Target, a Clan AA aspartic protease from Chloroflexota: MGHIYVDSIIQSKDGERTVKMSVDTGSTFSMLPQALVAELAMMQLPGWKQKVELADGSVKEYPVAIGTIEVAGRKSTGERVLIAEVSEPVLGVLTLEALGLTVDPTTREVKASRSWQARGPWEARPIA

Starting nanobody, numbered sequentially along the chain: EVQLVESGGGLVQAGGSLRLSCVASGITVEDSYLAWYRQPPGNERDWVATIYDDIPAYADSVKGRFTVSRDNAKNTLYLQMNSLEPEDTATYYCWDQENNIWGQGTLVTVSS

Predicted complex (target, then binder):
């Protein structure tokens, strides 16, 4: 099945890049390649690894970076993303929710979520 | 020359509070990626908290009890620690990403 892509602005204190991100509603976390993280000098959390359970039940660990992701004029600051060996950046469910965006299953487009306000601000979440 | 100096550690009873300070020189805390880490005795350093572009982020184990903040005029990063538990016993470090510099640490001991 075809992939959904969105133009995204990835920001750090040292700059920004506009990239196409592959939208993957099956991925909890957004993922960026190490080269992009390094180019932007994104904040990396040394020694901190995010464990992810894969579909086969195995667990993989990923380093974590922090940055700002903007899609469709909506910005999530302090967004934690996985650093992964991906050929292109992946926009995951947590980032979509932080931005108040969802995928329209009929049009295969990213659009504003009706319940964006129920998710609260994208800064550090008080309940997690 | 970048230096980070932590202070404010000490012995405190469980349930108590402490505020840690990290005074920076050679960098501006407003323009830097800084974080708090801690190293419990016999363990590896664990991330505790950071401020990213004025947005705080916390490890799950401290969320709701610890608050990170900064005072740009004093060039200082703070960690307010409330409702302390014995598991919070560790040496606490301030870290600067750009220069990969750690402070010397300040010891926090929480007694039951």
């Amino acid at each position: 099945m075809g992939h959904i892509y969105v133009d995204s602005i990835i920001q750090s204190k040292d700059g920004e890049r506009t990239v196409k991100m592959s939208v993957d509603t099956g991925s909890t976390f957004s993922m960026l390649p190490q080269a992009l993280v390094a180019e932007l000098a994104m904040m990396q959390l040394p020694g901190w690894k995010q464990k992810v359970e894969l579909a086969d039940g195995s667990v993989k660990e990923y380093p974590v970076a922090i940055g700002t992701i903007e899609v469709a004029g909506r910005k999530s600051t302090g967004e934690r993303v996985l650093i992964a060996e991906v050929s292109e950046p992946v926009l995951g469910v947590l980032t979509l929710e932080a931005l108040g965006l969802t995928v329209d299953p009929t049009t295969r487009e990213v659009k504003a979520s009706r319940s964006w306000q129920a998710r609260g601000p994208w800064e550090a979440r008080p309940i997690a | 020359e970048v230096q980070l100096v932590e202070s404010g550690g000490g012995l405190v009873q469980a349930g108590g509070s402490l505020r840690l300070s990290c005074v920076a020189s050679g960098i501006t805390v407003e323009d830097s990626y800084l974080a708090w880490y801690r190293q419990p005795p016999g363990n590896e350093r664990d991330w505790v908290a950071t401020i990213y572009d004025d947005i705080p982020a916390y490890a799950d184990s401290v969320k709701g009890r610890f608050t990170v903040s900064r005072d740009n005029a004093k060039n200082t990063l703070y960690l307010q620690m409330n409702s302390l538990e014995p598991e919070d016993t560790a040496t606490y470090y301030c870290w600067d990403q750009e220069n990969n510099i750690w402070g010397q640490g300040t010891l926090v001991t929480v007694s039951s």

All structures and binding effects described here are computed predictions, not measurements.

## Mutant 1

Q: What happens when the nanobody takes Tyr33Leu in CDR1, with Ile55Arg and Pro56Ile in CDR2?

A: It is expected to be a far weaker binder than the starting design, our template. No reliable complex emerges. Leucine cannot reproduce Tyr33's hydrogen bond to the target's Lys13 backbone, but any of these substitutions could be responsible.

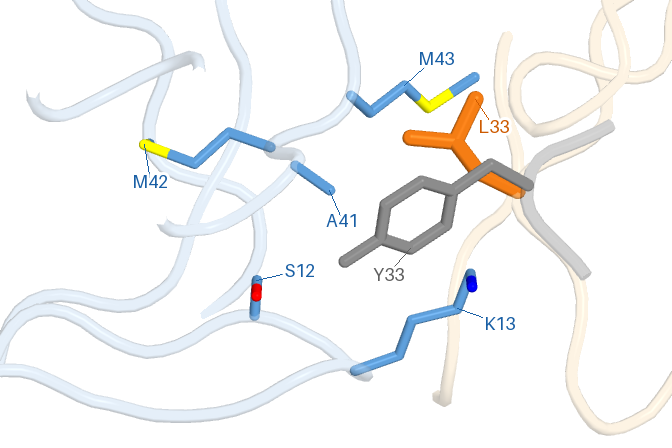
Tyr33Leu is overlaid on the template's pose, old side chain gray and new orange, with target residues including Lys13 and Met43 in blue. Dashes in these pictures mark polar contacts in a single prediction; some don't hold up in repeat predictions, and the text doesn't count them.

## Mutant 2

Q: What about Tyr33Phe alone?

A: This is expected to hurt, and the binding geometry becomes uncertain. Phenylalanine keeps the ring that lies against target Lys13 and Met43 but lacks the hydroxyl, suggesting that the backbone hydrogen bond matters in this template.

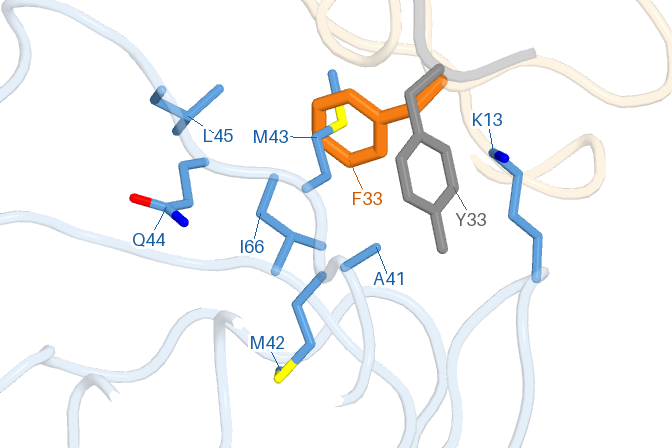
Tyr33Phe is overlaid near target Lys13 and Met43.

## Mutant 3

Q: How does Gln97Val in CDR3 fare?

A: A much weaker binder is expected, with no dependable placement. Gln97 hydrogen-bonds to the backbone of target Met42 and Gln44 and rests against Met43. Short, branched valine cannot form those bonds and probably lacks the reach to compensate through packing.

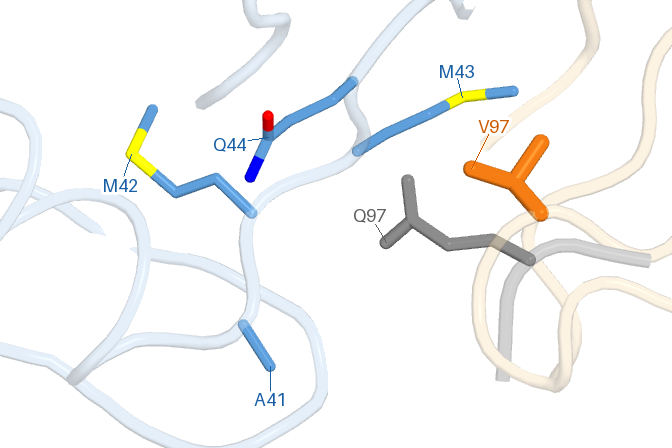
Gln97Val is overlaid beside target Met42, Met43 and Gln44.

## Mutant 4

Q: Suppose we combine Asp31Val and Leu34Val in CDR1 with Tyr52Ser in CDR2?

A: The combination is expected to hurt greatly and gives no convincing complex. Asp31 and Leu34 only graze the target, whereas Tyr52 covers its Met43, Ile66, Gly67, Thr77 and Gly78. Losing that ring is a plausible cause, though it is not isolated here.

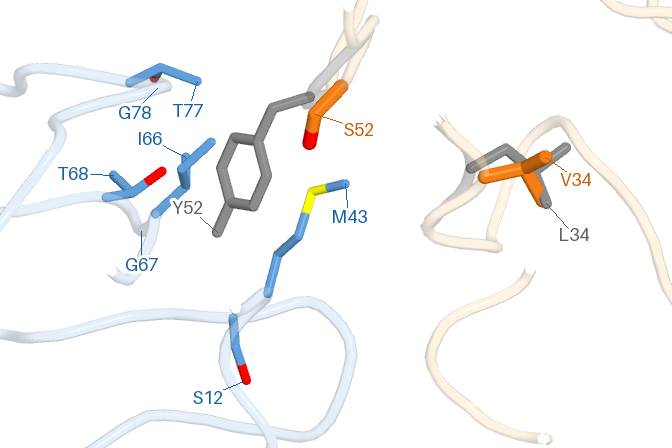
Tyr52Ser and Leu34Val are overlaid with target Met43, Ile66 and Thr77.

## Mutant 5

Q: And Leu34Tyr, Tyr52Phe and Pro56Leu together?

A: Expect a far weaker binder, whose position is unresolved. The ring at 52 survives without its hydroxyl. Leu34 and Pro56 have little contact with the target, so replacing them might instead disturb the nanobody's loops.

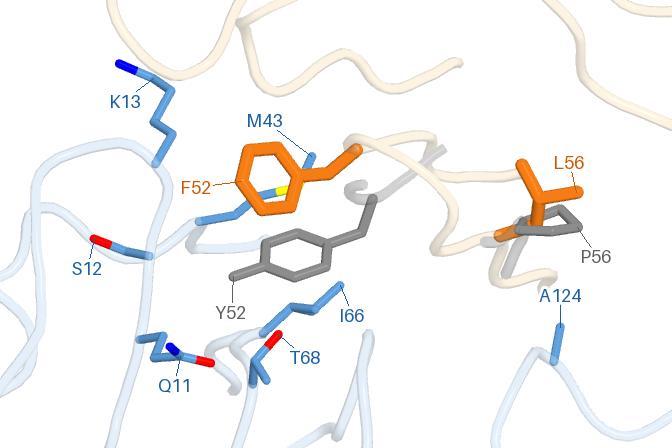
Tyr52Phe and Pro56Leu are overlaid with target Met43, Ile66 and Ala124.

## Mutant 6

Q: What do Ile55Tyr, Ala57Asn and Tyr58Arg do in CDR2?

A: They are expected to make little difference, so the template stays. Tyr55 keeps the contact with target Thr77. Asn57 hydrogen-bonds to target Arg80 and the Gly78 backbone, and the nanobody's Arg58 backbone also bonds to Arg80. However, Glu98 in CDR3 loses its salt bridge to target Lys13, perhaps cancelling the gains.

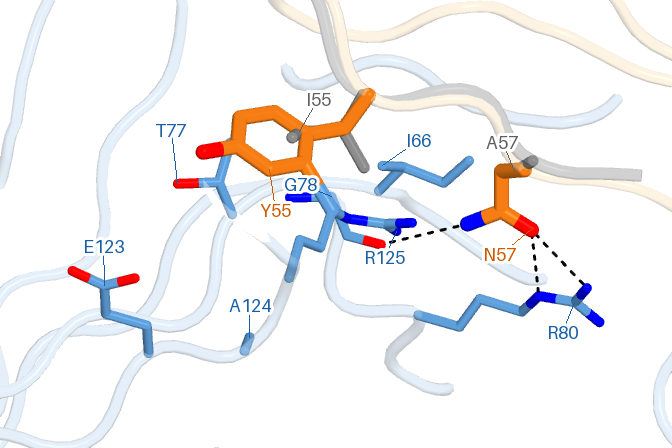
Ile55Tyr and Ala57Asn appear with target Thr77, Gly78 and Arg80.

## Mutant 7

Q: What follows from Tyr33Glu with Thr50Val in CDR2?

A: The pair is expected to hurt. Both positions still touch target Met43, and the nanobody's Asp31 gains a backbone hydrogen bond to target Lys13. But Lys13 loses its bonds to Tyr33 and Glu98, and Gln97 loses its bond to target Met42, which may outweigh that gain.

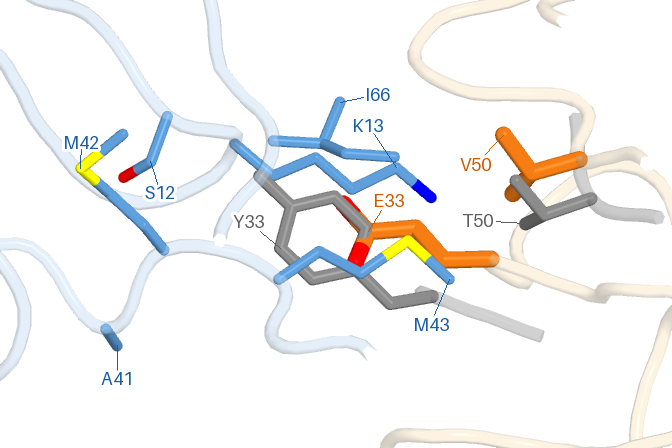
Tyr33Glu and Thr50Val appear with target Lys13, Met43 and Ile66.

## Mutant 8

Q: How does the nanobody respond to Pro56Trp alone?

A: It is expected to bind far more weakly, with no trustworthy arrangement. Pro56 has no steady target contact, so contacts do not explain this. Proline's rigidity may shape CDR2, or tryptophan may be too bulky.

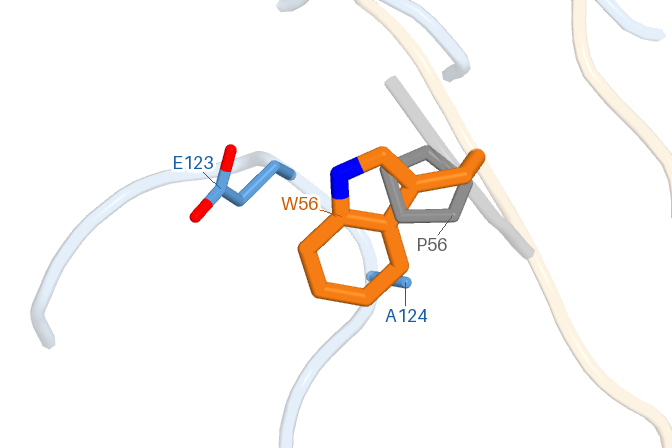
Pro56Trp is overlaid near target Glu123 and Ala124.

## Mutant 9

Q: Where do Tyr52His, Ile55Tyr and Ala57Ile leave us?

A: Binding is expected to be about the same, and the template stands. His52 keeps most of tyrosine's contacts, suggesting that another flat ring can serve. Tyr55 meets target Thr77, Ile57 adds nonpolar contact with target Ile66 and Gly78, and Asp53 trades target Thr77 for a hydrogen bond to Thr68.

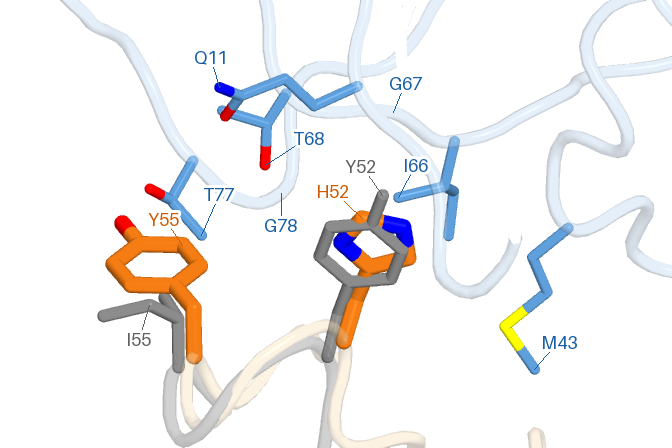
Tyr52His and Ile55Tyr appear with target Met43, Ile66 and Thr77.

## Mutant 10

Q: What would you predict for Asp31Trp?

A: It is expected to hurt badly, leaving no clear binding mode. Asp31 only brushes target Lys13, so direct contacts explain little. A large ring may distort CDR1, or the negative charge near that lysine may be missed.

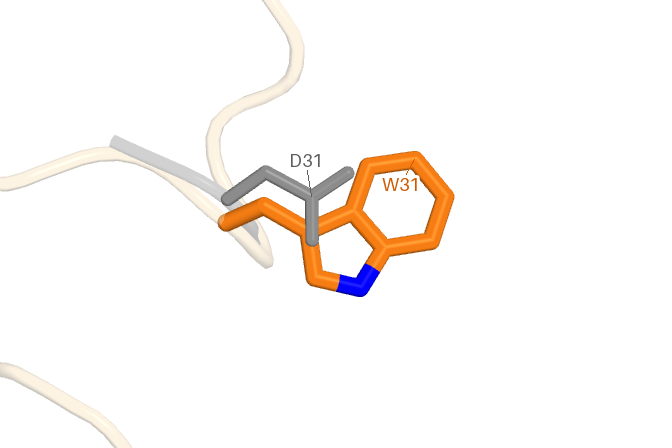
Asp31Trp is overlaid on the template's pose, with no target residue close enough to draw.

## Mutant 11

Q: What does Ala57Asp do?

A: A far stronger binder is expected, and it becomes the template. Where alanine has no steady contact, aspartate forms a salt bridge with target Arg80, and the neighbouring Tyr58 backbone gains a hydrogen bond to that arginine. Charge pairing probably explains the gain, since the combinations with uncharged asparagine or isoleucine here show no net benefit.

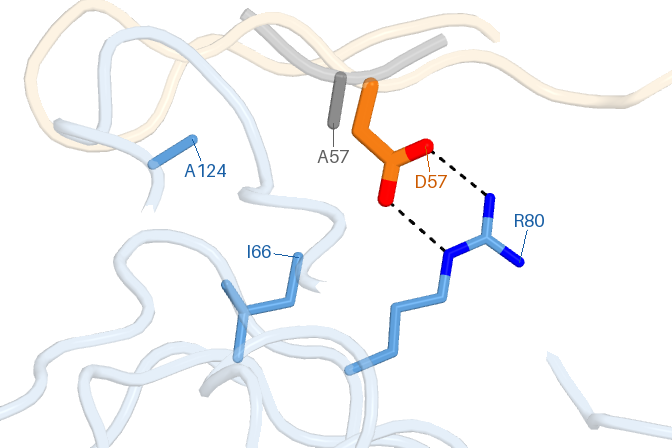
Ala57Asp appears with target Ile66 and Arg80.

## Mutant 12

Q: With Asp57 in place, what comes of Tyr33Glu plus Asp53Gln in CDR2?

A: They are expected to help, and both join the template. Glu33 still touches target Met43, and Gln53 target Thr77. Positions 33 and 97 lose their hydrogen bonds to the target backbone. In exchange, the Asp31 backbone bonds to target Lys13, Thr50 reaches target Ile66, and Trp102 meets target Pro46. Tyr33Glu also occurs in mutant 7, so its value may depend on the accompanying residues.

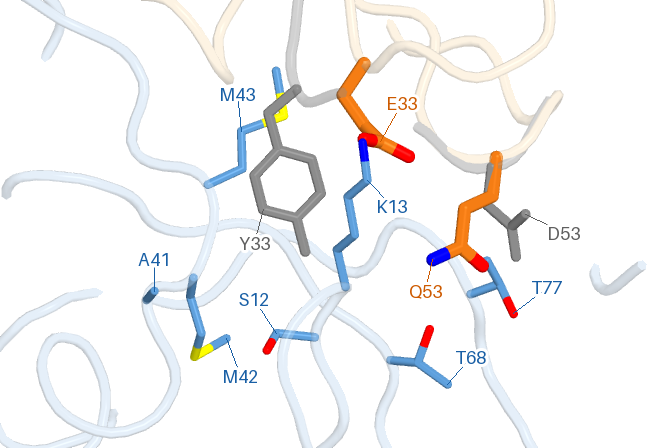
Tyr33Glu and Asp53Gln appear with target Lys13, Met43 and Thr77.

## Mutant 13

Q: How about Ile55Pro with Asp57Tyr?

A: This is expected to be a much weaker binder, and it cannot be placed with confidence. Tyrosine removes the charge that pairs with target Arg80, while proline may bend CDR2 where it meets target Thr77. Either could account for the loss.

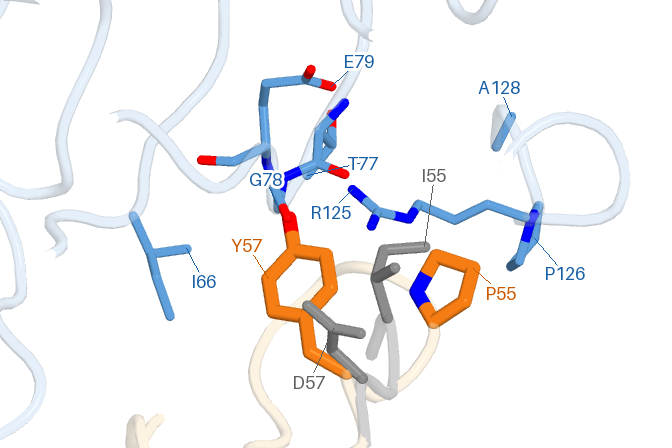
Asp57Tyr and Ile55Pro are overlaid near target Ile66, Thr77 and Gly78.

## Mutant 14

Q: What if Ile55Lys accompanies Gln97Trp and Glu98Asp?

A: The set is expected to help, and all three substitutions carry forward. In this template Gln97 touches only target Met43, whereas tryptophan spreads across Met42, Met43 and Gln44. Asp98 preserves the salt bridge to target Lys13, and Lys55 still lies against target Thr77, although Trp102 leaves target Pro46. The broader packing is a plausible explanation, but no mutant tests it alone.

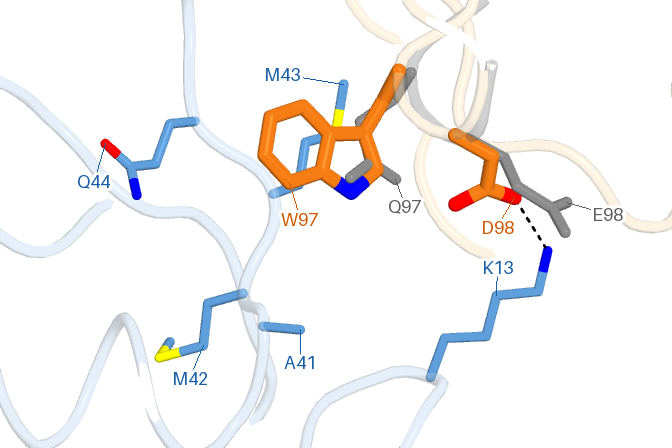
Gln97Trp and Glu98Asp appear with target Lys13, Met42, Met43 and Gln44.

## Mutant 15

Q: What is the effect of Asp31Ser and Ser32Leu in CDR1, with Asp98Tyr?

A: They are expected to hurt severely, and no credible complex results. All three positions lie near target Lys13, which bonds to the Asp31 backbone and pairs with Asp98. Removing both acids around this positive charge is a likely cause.

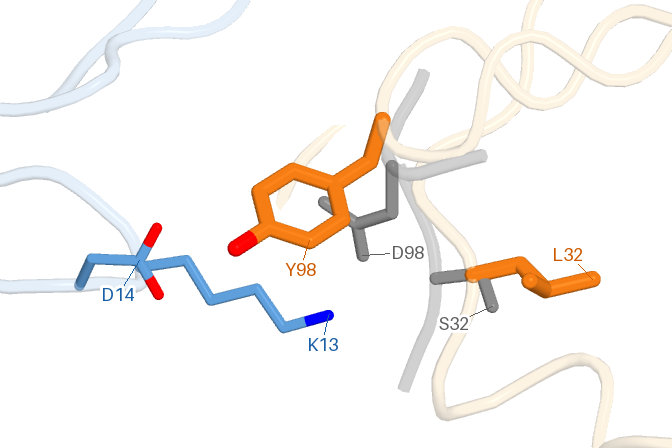
Asp98Tyr and Ser32Leu are overlaid near target Lys13 and Asp14.

## Mutant 16

Q: How does Trp95Phe in CDR3 compare with the template?

A: Far weaker binding is expected. Tryptophan spans target Met43 and Pro46, while phenylalanine reaches only Pro46. Thr50 also loses target Met43 and Gln53 loses target Thr77, while Trp97 swaps packing against target Gln44 for a backbone hydrogen bond. The larger ring seems to support the surrounding interface.

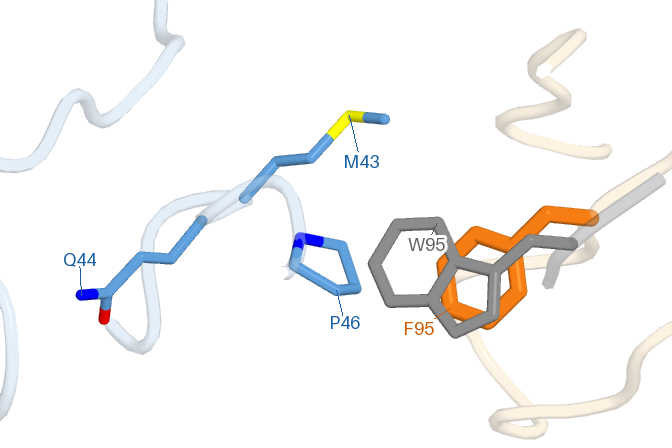
Trp95Phe appears with target Met43, Gln44 and Pro46.

## Mutant 17

Q: What results from Ser32Val, Glu33Trp and Asp57Tyr?

A: These are expected to hurt considerably. The nanobody shifts, with both new rings reaching target Trp48 and Ile66, while Val32 stays peripheral. The salt bridge to target Arg80 disappears, as does the packing of framework Tyr37 against target Pro46. The new hydrophobic contacts apparently cannot make up for these losses.

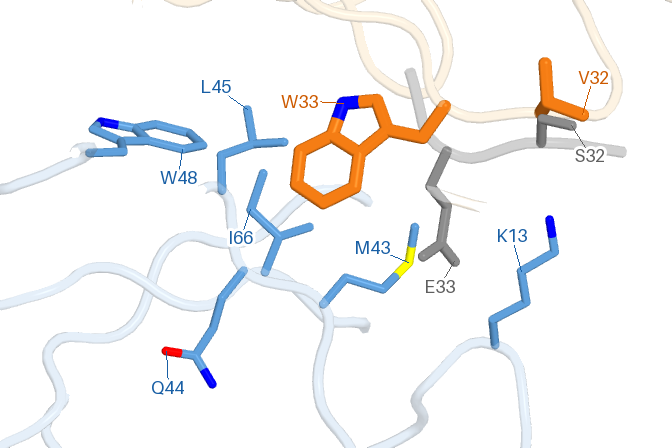
Glu33Trp and Ser32Val appear with target Lys13, Met43, Trp48 and Ile66.

## Mutant 18

Q: And if we introduce Asp31Asn, Trp95Leu and Asp98Thr?

A: The mutant is expected to be a far weaker binder. Leu95, like phenylalanine, keeps target Pro46 but misses Met43. Target Lys13 also loses its hydrogen bond to position 31, its salt bridge to 98 and its contact with Glu33. Both regions may contribute.

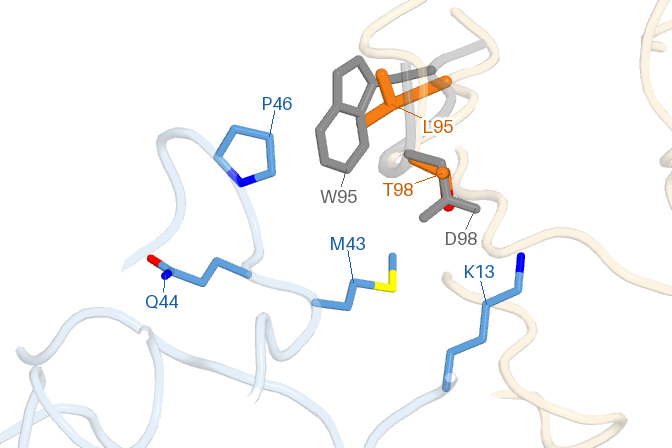
Trp95Leu and Asp98Thr appear with target Lys13, Met43 and Pro46.

## Mutant 19

Q: What happens with Tyr52Ile alone?

A: It is expected to hurt greatly. Isoleucine keeps target Ile66 and finds Trp48, but gives up Met43, Gly67, Thr77 and Gly78. The nanobody moves, and its Asp31 and Glu33 lose their hold on target Lys13. A flat ring probably fits this glycine-containing strand surface better than a branched side chain does.

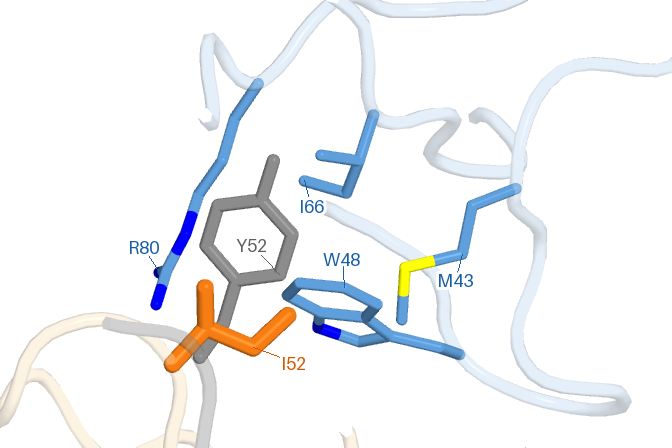
Tyr52Ile appears with target Met43, Trp48 and Ile66, with the template overlaid on the new pose.

## What the target wants

The best design overall is mutant 14, which carries Tyr33Glu, Asp53Gln, Ile55Lys, Ala57Asp, Gln97Trp and Glu98Asp. Its interface is confidently modelled, and it is expected to be a far stronger binder than the start.

Final sequence: EVQLVESGGGLVQAGGSLRLSCVASGITVEDSELAWYRQPPGNERDWVATIYQDKPDYADSVKGRFTVSRDNAKNTLYLQMNSLEPEDTATYYCWDWDNNIWGQGTLVTVSS

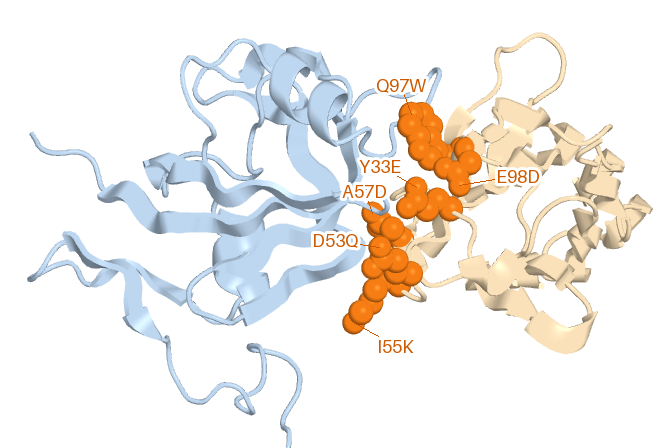
The final complex shows the target in pale blue and the nanobody in pale orange, with side chains that differ from the start as orange spheres.

The predictions favor acidic nanobody residues facing the target's positive charges. Asp57 opposite target Arg80 is the clearest gain from a single substitution. Target Lys13 is met by an acid at 98 and by the backbone of Asp31.

Between these charges, they favor broad aromatic side chains around target Met43: a flat ring at 52, tryptophan at 95 and, less certainly, tryptophan at 97. Framework Tyr37 and Trp47, which are never varied, cover target Leu45, Pro46 and Trp48. Position 55 appears to accept varied side chains against target Thr77, while the choice at 33 seems to depend on context.

The predictions argue against shrinking Trp95, replacing the ring at 52 with a small or branched side chain, removing the acids at 57 and 98, or placing valine at 97. They also disfavor tryptophan at 31 or 56, which shows that a position with little target contact is not necessarily free to change.